The binder covered a surface of the AP complex subunit sigma in which a hydrophobic patch lay between a short polar loop and a group of basic side chains. All structures and binding outcomes described here were computational estimates, and none was measured.

Target sequence: MRFMLLFSRQGKLRLQKWFTSMSDREKKKIIRDMTTMVLARQPRSCNFMQWKDLKIVYKRYASLYFCLGVESQENELLALEIIHRYVELLDKYFGNVCELDIIFNFEKAYFILDEFSLNVSVWLMLPALPVGSWLCA

Starting binder sequence: MRELYRLFRLIKRLYREGKISDEDFDYFVNLMVDFIDFLEEAGLFDSDDFSELARDFVDFMKRKIAPYLQ

The 70-residue minibinder met this surface with its first two helices. The first ran across target Phe104 and Leu100 toward Gly95 and Asn96, while the second crossed target Cys98, Leu100 and Ile103 and reached Arg14 and Lys12. Both chains had a Lys12, so its owner is always specified. Mutations refer to the binder, and each mutant was built on and compared with the current lead, initially the starting design.

Mutant 1 combined p.Phe8Lys, p.Val33Trp and p.Glu40Gln. Phe8, in the first helix, had rested on target Cys98, Leu100, Asp101 and Phe104. In the second helix, Val33 had touched target Glu99, Leu100 and Ile103, and Glu40 had formed a salt bridge with target Lys12. The combination was predicted to weaken binding greatly, and no reliable complex emerged. A buried charge, crowding by tryptophan and a lost ion pair were all plausible causes.

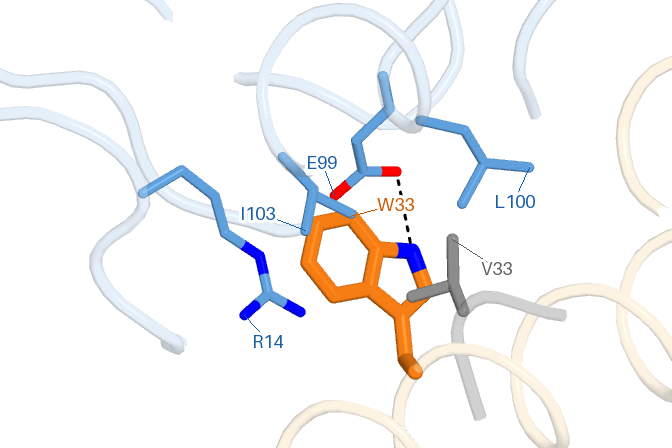
Binder p.Val33Trp is shown with the old side chain in gray, the new one in orange, and target Arg14, Glu99, Leu100 and Ile103 in blue. Each close-up shows one of several predicted models, with close polar atoms joined by dashes; a bond that most other predictions lack is treated as absent in the text.

Mutant 2 carried p.Phe8Leu, p.Asn30Pro and p.Ile36Met. Binder Phe8 had covered the hydrophobic patch, Asn30 had grazed target Arg9 and Ser63, and Ile36 had lain against target Ile103 and Phe104. These changes were predicted to be very harmful, leaving the binder's placement uncertain. Proline probably disturbed the second helix, and the other replacements may have fitted the patch poorly.

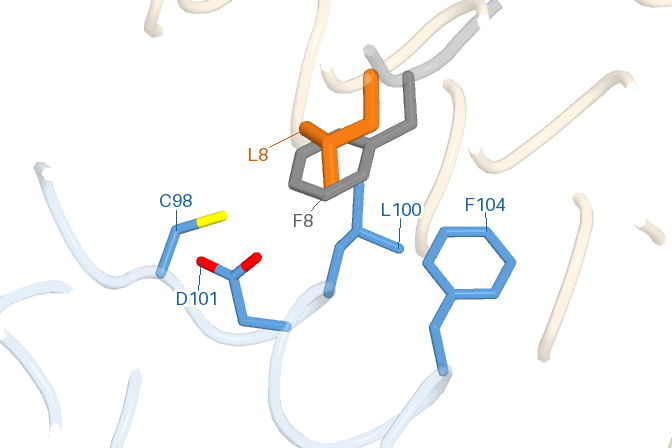
Binder p.Phe8Leu is shown with target Cys98, Leu100, Asp101 and Phe104.

Mutant 3 introduced p.Tyr5Met, p.Lys12Gln and p.Glu41Arg. Binder Lys12, in the first helix, had hydrogen-bonded to the backbone of target Phe94, Gly95 and Asn96 and paired with Asp101. Binder Tyr5 had touched target Phe104, and Glu41 had just reached target Lys12. Binding was predicted to weaken sharply, with no dependable arrangement to inspect. Neutral glutamine could not preserve the salt bridge, and arginine may have been repelled by the basic region.

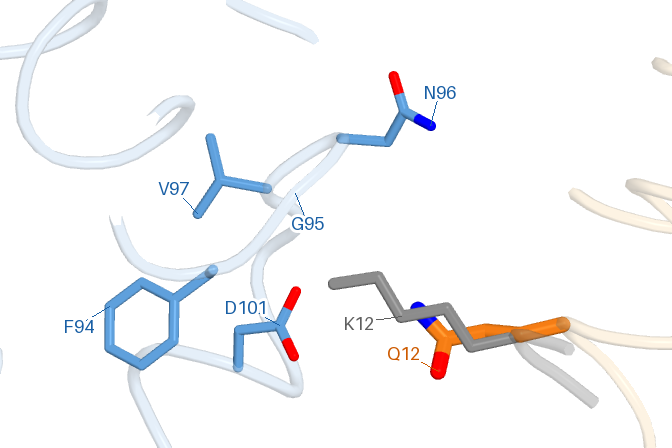
Binder p.Lys12Gln is shown with target Phe94, Gly95, Asn96 and Asp101.

In mutant 4, p.Val29Gly, p.Asp37Glu and p.Glu40Lys altered the second helix. Val29 had sat on target Cys98 and Leu100, while Asp37 and Glu40 had paired with target Arg14 and Lys12, respectively. The set was predicted to be harmful. Gly29 scarcely reached target Leu100, and binder Val33 lost target Ile103. Glu37 kept its salt bridge, but Lys40 lay near target Arg14, suggesting that repulsion compounded the poorer packing.

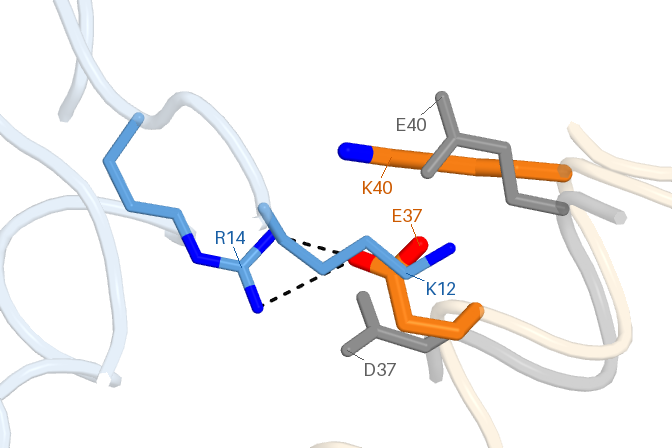
Binder p.Asp37Glu and p.Glu40Lys are shown with target Lys12 and Arg14.

Mutant 5 comprised p.Phe25Leu, p.Met32Ala and p.Glu40Asn. Along the second helix, Phe25 had contacted target Cys98, Met32 target Leu100 and Phe104, and Glu40 target Lys12. Much weaker binding was predicted, and the binder could not be placed with confidence. Reduced hydrophobic coverage and removal of the acid may both have contributed.

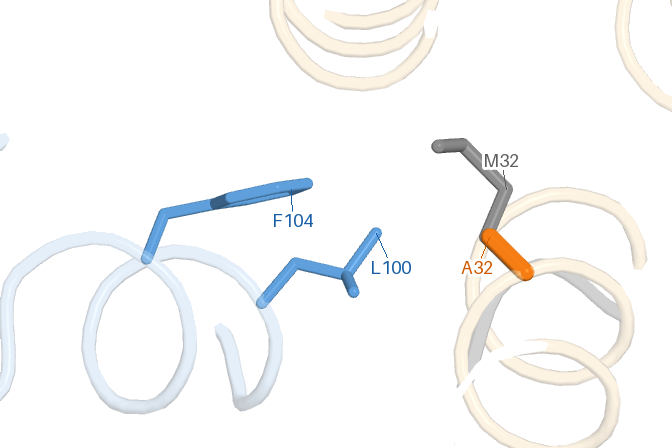
Binder p.Met32Ala, overlaid on the current lead's pose, is shown with target Leu100 and Phe104.

Mutant 6 changed the first helix through p.Leu4Ala, p.Phe8Tyr and p.Arg16Gln. Leu4 had touched target Phe104, Phe8 the central patch, and Arg16 the backbone of target Phe94 and Gly95. Together they were predicted to weaken binding. Tyr8 gained hydrogen bonds to target Asp101 and Asn105 but left Cys98, Ala4 hardly reached target Phe104, and Gln16 bonded to target Gly95. Binder Val29 also lost target Cys98, and binder Glu40 its salt bridge. The new polar contacts apparently did not repay these losses.

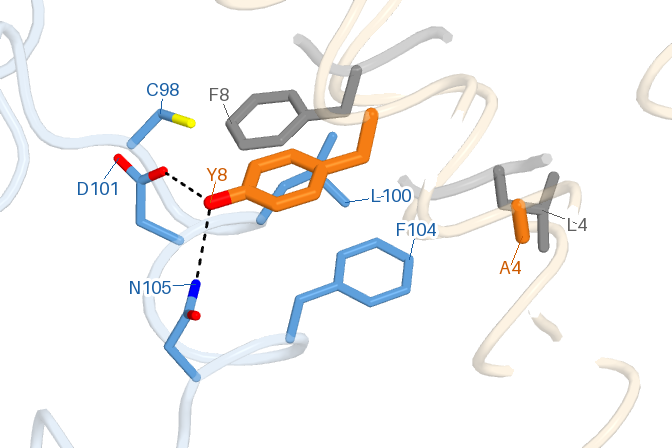
Binder p.Phe8Tyr and p.Leu4Ala are shown with target Cys98, Asp101, Phe104 and Asn105.

Mutant 7 contained p.Lys12Arg, p.Tyr15Phe and p.Asn30Gln. Binder Lys12 had engaged the polar loop, Tyr15 had leaned on target Asn96, and Asn30 had brushed target Arg9 and Ser63. The predicted effect was harmful. Arg12 still paired with target Asp101 but made no hydrogen bonds to the loop backbone, Phe15 only skimmed target Asn96, and binder Arg16 stopped packing against target Gly95. Positive charge alone therefore seemed insufficient to hold the loop.

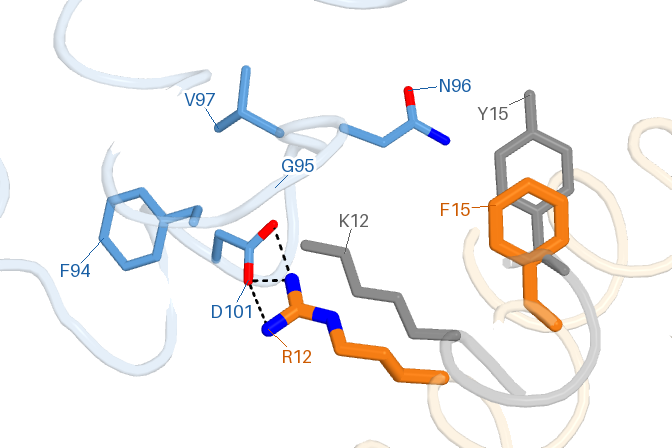
Binder p.Lys12Arg and p.Tyr15Phe are shown with target Phe94, Gly95, Asn96 and Asp101.

In mutant 8, p.Leu4Met, p.Phe8Val and p.Val33Tyr replaced residues that had together covered target Leu100, Ile103, Phe104 and their neighbors. This was predicted to weaken binding severely and gave no trustworthy complex. Valine was probably too small to replace the ring at position 8, and tyrosine too large for position 33.

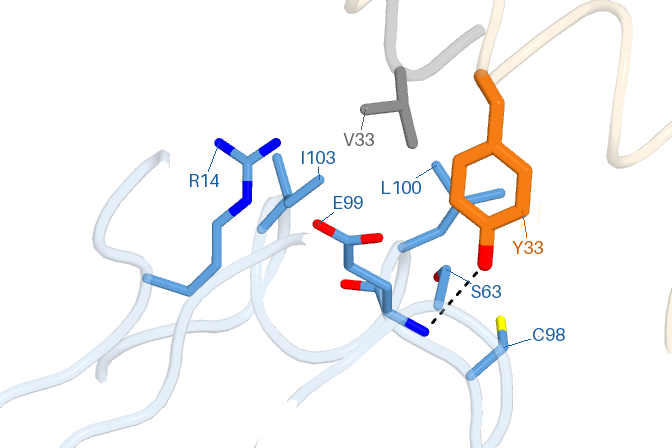
Binder p.Val33Tyr is shown with target Arg14, Ser63, Glu99, Leu100 and Ile103.

Mutant 9 brought together p.Met1Leu, p.Arg16Asn and p.Phe25Leu. The binder's N-terminal Met1 had touched target Phe104, Arg16 the loop backbone, and Phe25 target Cys98. Binding was predicted to weaken. Leu1 kept its contact and Asn16 bonded to target Asn96, but Leu25 had no lasting partner, and binder Lys12 lost its bond to target Phe94. A looser hold on the loop was a likely explanation.

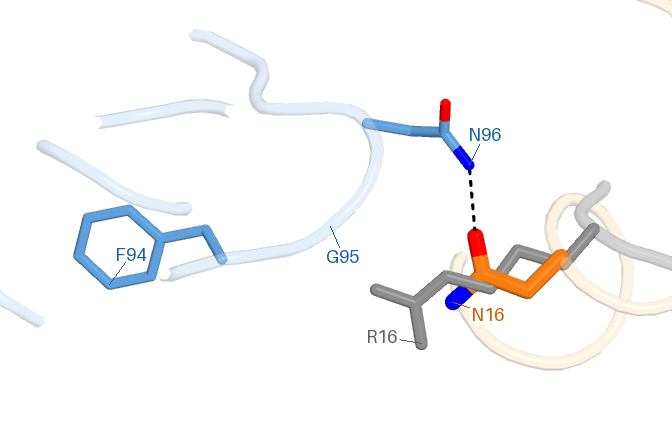
Binder p.Arg16Asn is shown with target Phe94, Gly95 and Asn96.

Mutant 10 carried p.Met1Gln, p.Tyr5Met and p.Val29Met. Binder Met1 and Tyr5 had both met target Phe104, and Val29 had spanned target Cys98 and Leu100. The mutations were predicted to be strongly harmful. Gln1 largely withdrew from target Phe104, Met5 stayed on it, and Met29 retained only target Leu100. These modest changes did not fully explain so large an effect.

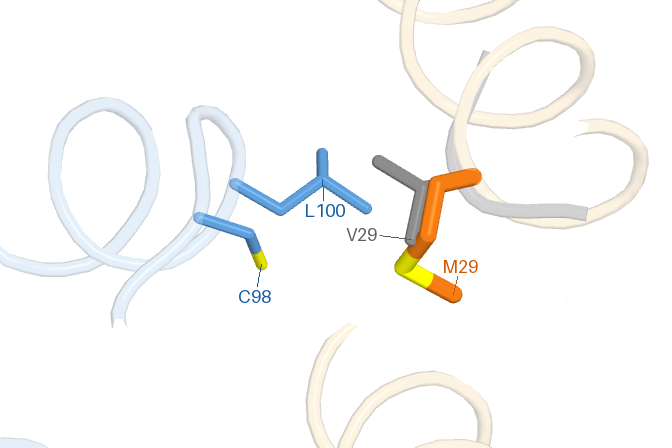
Binder p.Val29Met is shown with target Cys98 and Leu100.

Mutant 11 combined p.Arg16Gln, p.Asp26Gln and p.Val33Ala. Binder Arg16 had bonded to the loop backbone, Asp26 in the second helix had lacked a stable partner, and Val33 had touched target Glu99, Leu100 and Ile103. The combination was predicted to strengthen binding and became the current lead. Gln16 hydrogen-bonded to target Asn96 and Gln26 to target Ser63, while Ala33 made only glancing contacts. The added bond to Ser63 or relief of crowding may have helped, although no mutation was tested alone.

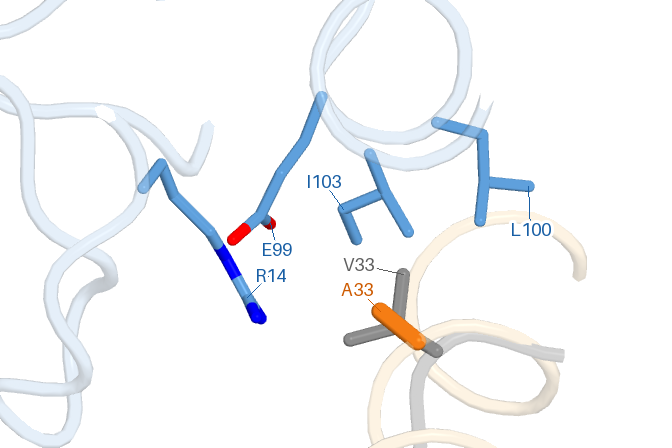
Binder p.Val33Ala is shown with target Arg14, Glu99, Leu100 and Ile103.

Mutant 12 applied p.Lys12Glu, p.Ala33Val and p.Glu41Asp to this lead. Binder Lys12 had held the polar loop and target Asp101, whereas Ala33 had lightly touched the patch and Glu41 target Lys12. A large loss of binding was predicted, without a reliable docked structure. Placing an acid beside target Asp101 was the most plausible cause, though the restored valine may have added to it.

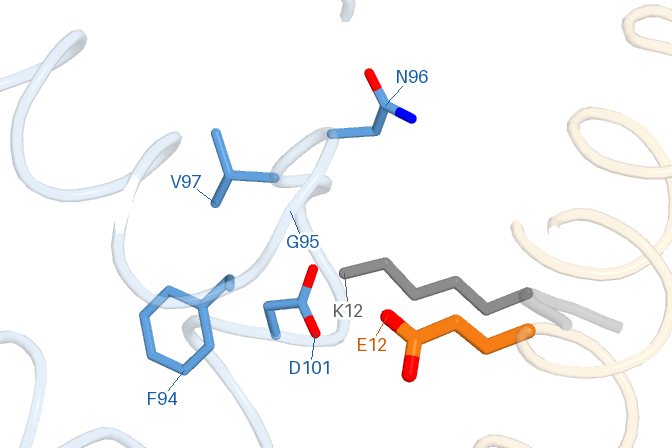
Binder p.Lys12Glu is shown with target Phe94, Gly95, Asn96 and Asp101.

Mutant 13 introduced p.Asp34Ser, p.Ile36Phe and p.Glu40Thr into the second helix. In the current lead, Asp34 had paired with target Arg9, Glu40 had paired with target Lys12, and Ile36 had contacted target Ile103 and Phe104. The changes were predicted to be harmful. Ser34 and Thr40 made no persistent contacts, and Phe36 kept only target Ile103. Binder Asp37 and Glu41 picked up contacts with target Lys12, apparently too little to compensate.

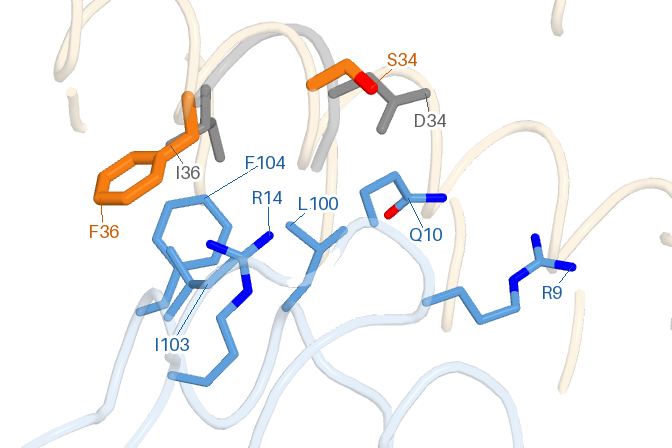
Binder p.Ile36Phe and p.Asp34Ser are shown with target Arg9, Arg14, Ile103 and Phe104.

Mutant 14 comprised p.Glu40Asp, p.Glu41Asp and p.Ala54Val. Binder Glu40 had paired with target Lys12, which Glu41 had only grazed, and Ala54 in the third helix had made no consistent target contact. Binding was predicted to strengthen, so all three mutations passed into the current lead. Both aspartates formed salt bridges with target Lys12, Val54 remained unengaged, and binder Met32 lost target Phe104. The shorter acids may have met the lysine more favorably, but an indirect effect of Val54 could not be excluded.

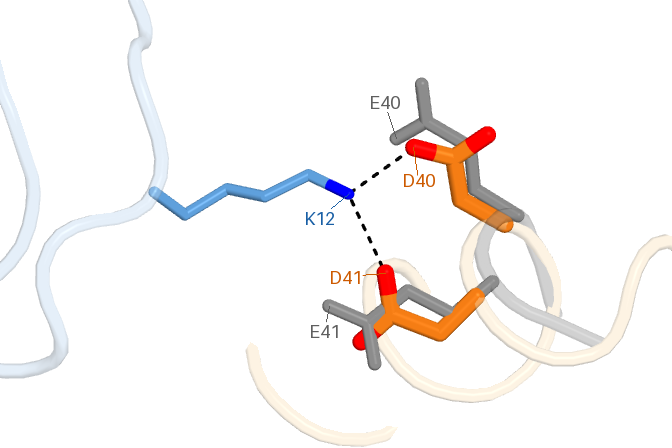
Binder p.Glu40Asp and p.Glu41Asp are shown with target Lys12.

In mutant 15, p.Met1Tyr and p.Tyr5Met replaced residues lying on target Phe104, and p.Lys12Tyr replaced the partner of the polar loop and target Asp101. The set was predicted to be very harmful, and the binding geometry was unresolved. A bulky, neutral ring was unlikely to reproduce the interactions of lysine's charged tip.

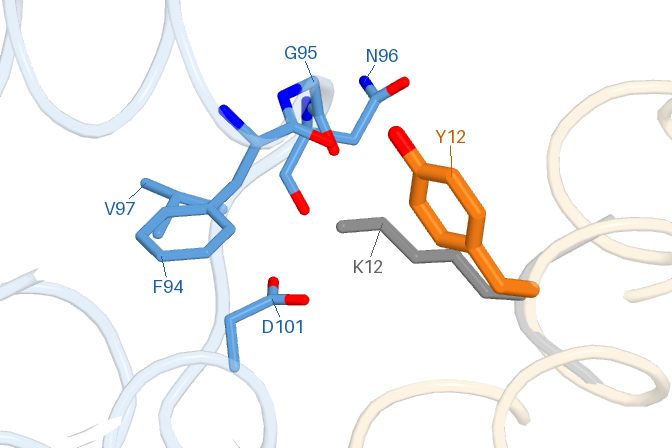
Binder p.Lys12Tyr, overlaid on the current lead's pose, is shown with target Phe94, Gly95, Asn96 and Asp101.

Mutant 16 contained p.Lys12Met, p.Tyr15Asn and p.Val29Phe. Binder Lys12 and Tyr15 had converged on the loop at target Asn96, and Val29 had rested on target Cys98 and Leu100. Binding was predicted to weaken greatly, with no credible placement. Methionine lacked the ammonium group that bonded to the loop, and phenylalanine may have overfilled the valine site.

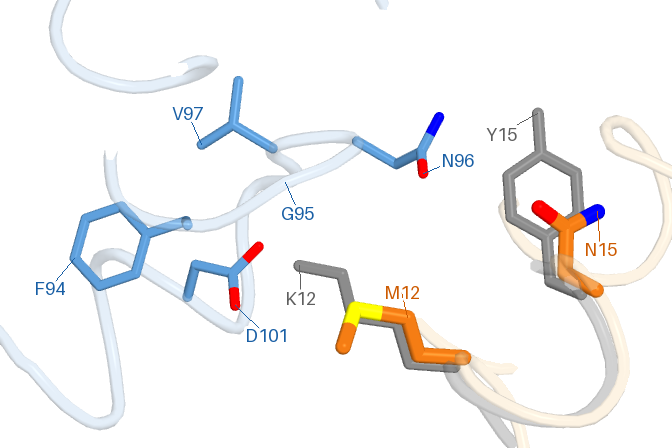
Binder p.Lys12Met and p.Tyr15Asn, overlaid on the current lead's pose, are shown with target Phe94, Gly95, Asn96 and Asp101.

Mutant 17 carried p.Lys12Leu, p.Val29Tyr and p.Asp34Gln. Binder Lys12 and Asp34 had paired with target Asp101 and Arg9, respectively, and Val29 had covered target Cys98 and Leu100. The predicted harm was large, and no confident complex was obtained. Lost charge pairing and crowding at position 29 were reasonable explanations.

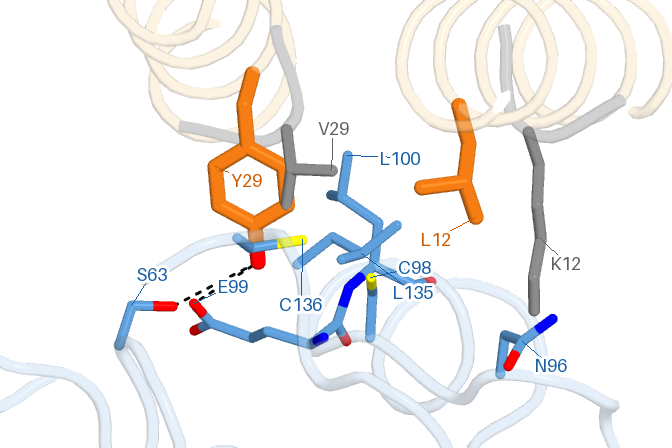
Binder p.Lys12Leu and p.Val29Tyr are shown with target Ser63, Asn96, Cys98, Glu99 and Leu100.

The best design overall was mutant 14, which was predicted to bind far more strongly than the starting design and had a confidently modelled interface. It carried p.Arg16Gln, p.Asp26Gln, p.Val33Ala, p.Glu40Asp, p.Glu41Asp and p.Ala54Val.

Final binder sequence: MRELYRLFRLIKRLYQEGKISDEDFQYFVNLMADFIDFLDDAGLFDSDDFSELVRDFVDFMKRKIAPYLQ

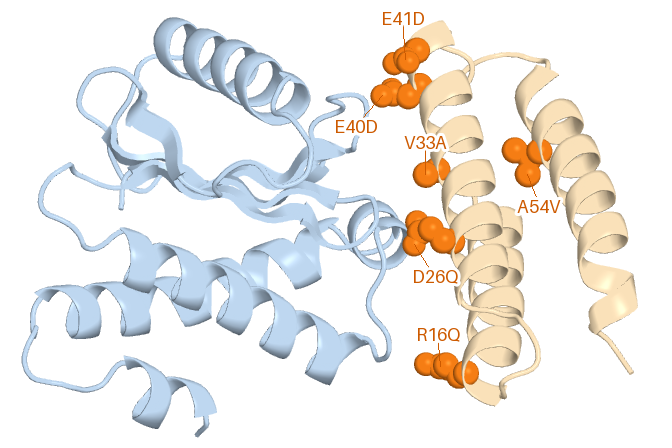
The whole final complex is shown with the target in pale blue, the binder in pale orange, and side chains differing from the start as orange spheres.

Because mutations came in groups, preferences at single positions remained inferences. The predictions favored close hydrophobic coverage of target Cys98, Leu100, Ile103 and Phe104. On the binder, this meant phenylalanine at position 8, compact branched residues at 29 and 36, a small residue at 33, and support from Met1, Leu4, Tyr5, Phe25 and Met32. They also favored binder Lys12, which joined the loop backbone to target Asp101, with binder Tyr15 and Gln16 meeting target Asn96 and binder Gln26 reaching target Ser63. Aspartates at binder positions 34, 37, 40 and 41 complemented target Arg9, Arg14 and Lys12. The predictions disfavored replacing binder Phe8 or Lys12, enlarging positions 29 or 33, trimming the other hydrophobic contacts, placing proline or glycine in the second helix, and presenting neutral or positive side chains in place of the acids facing the target's basic region.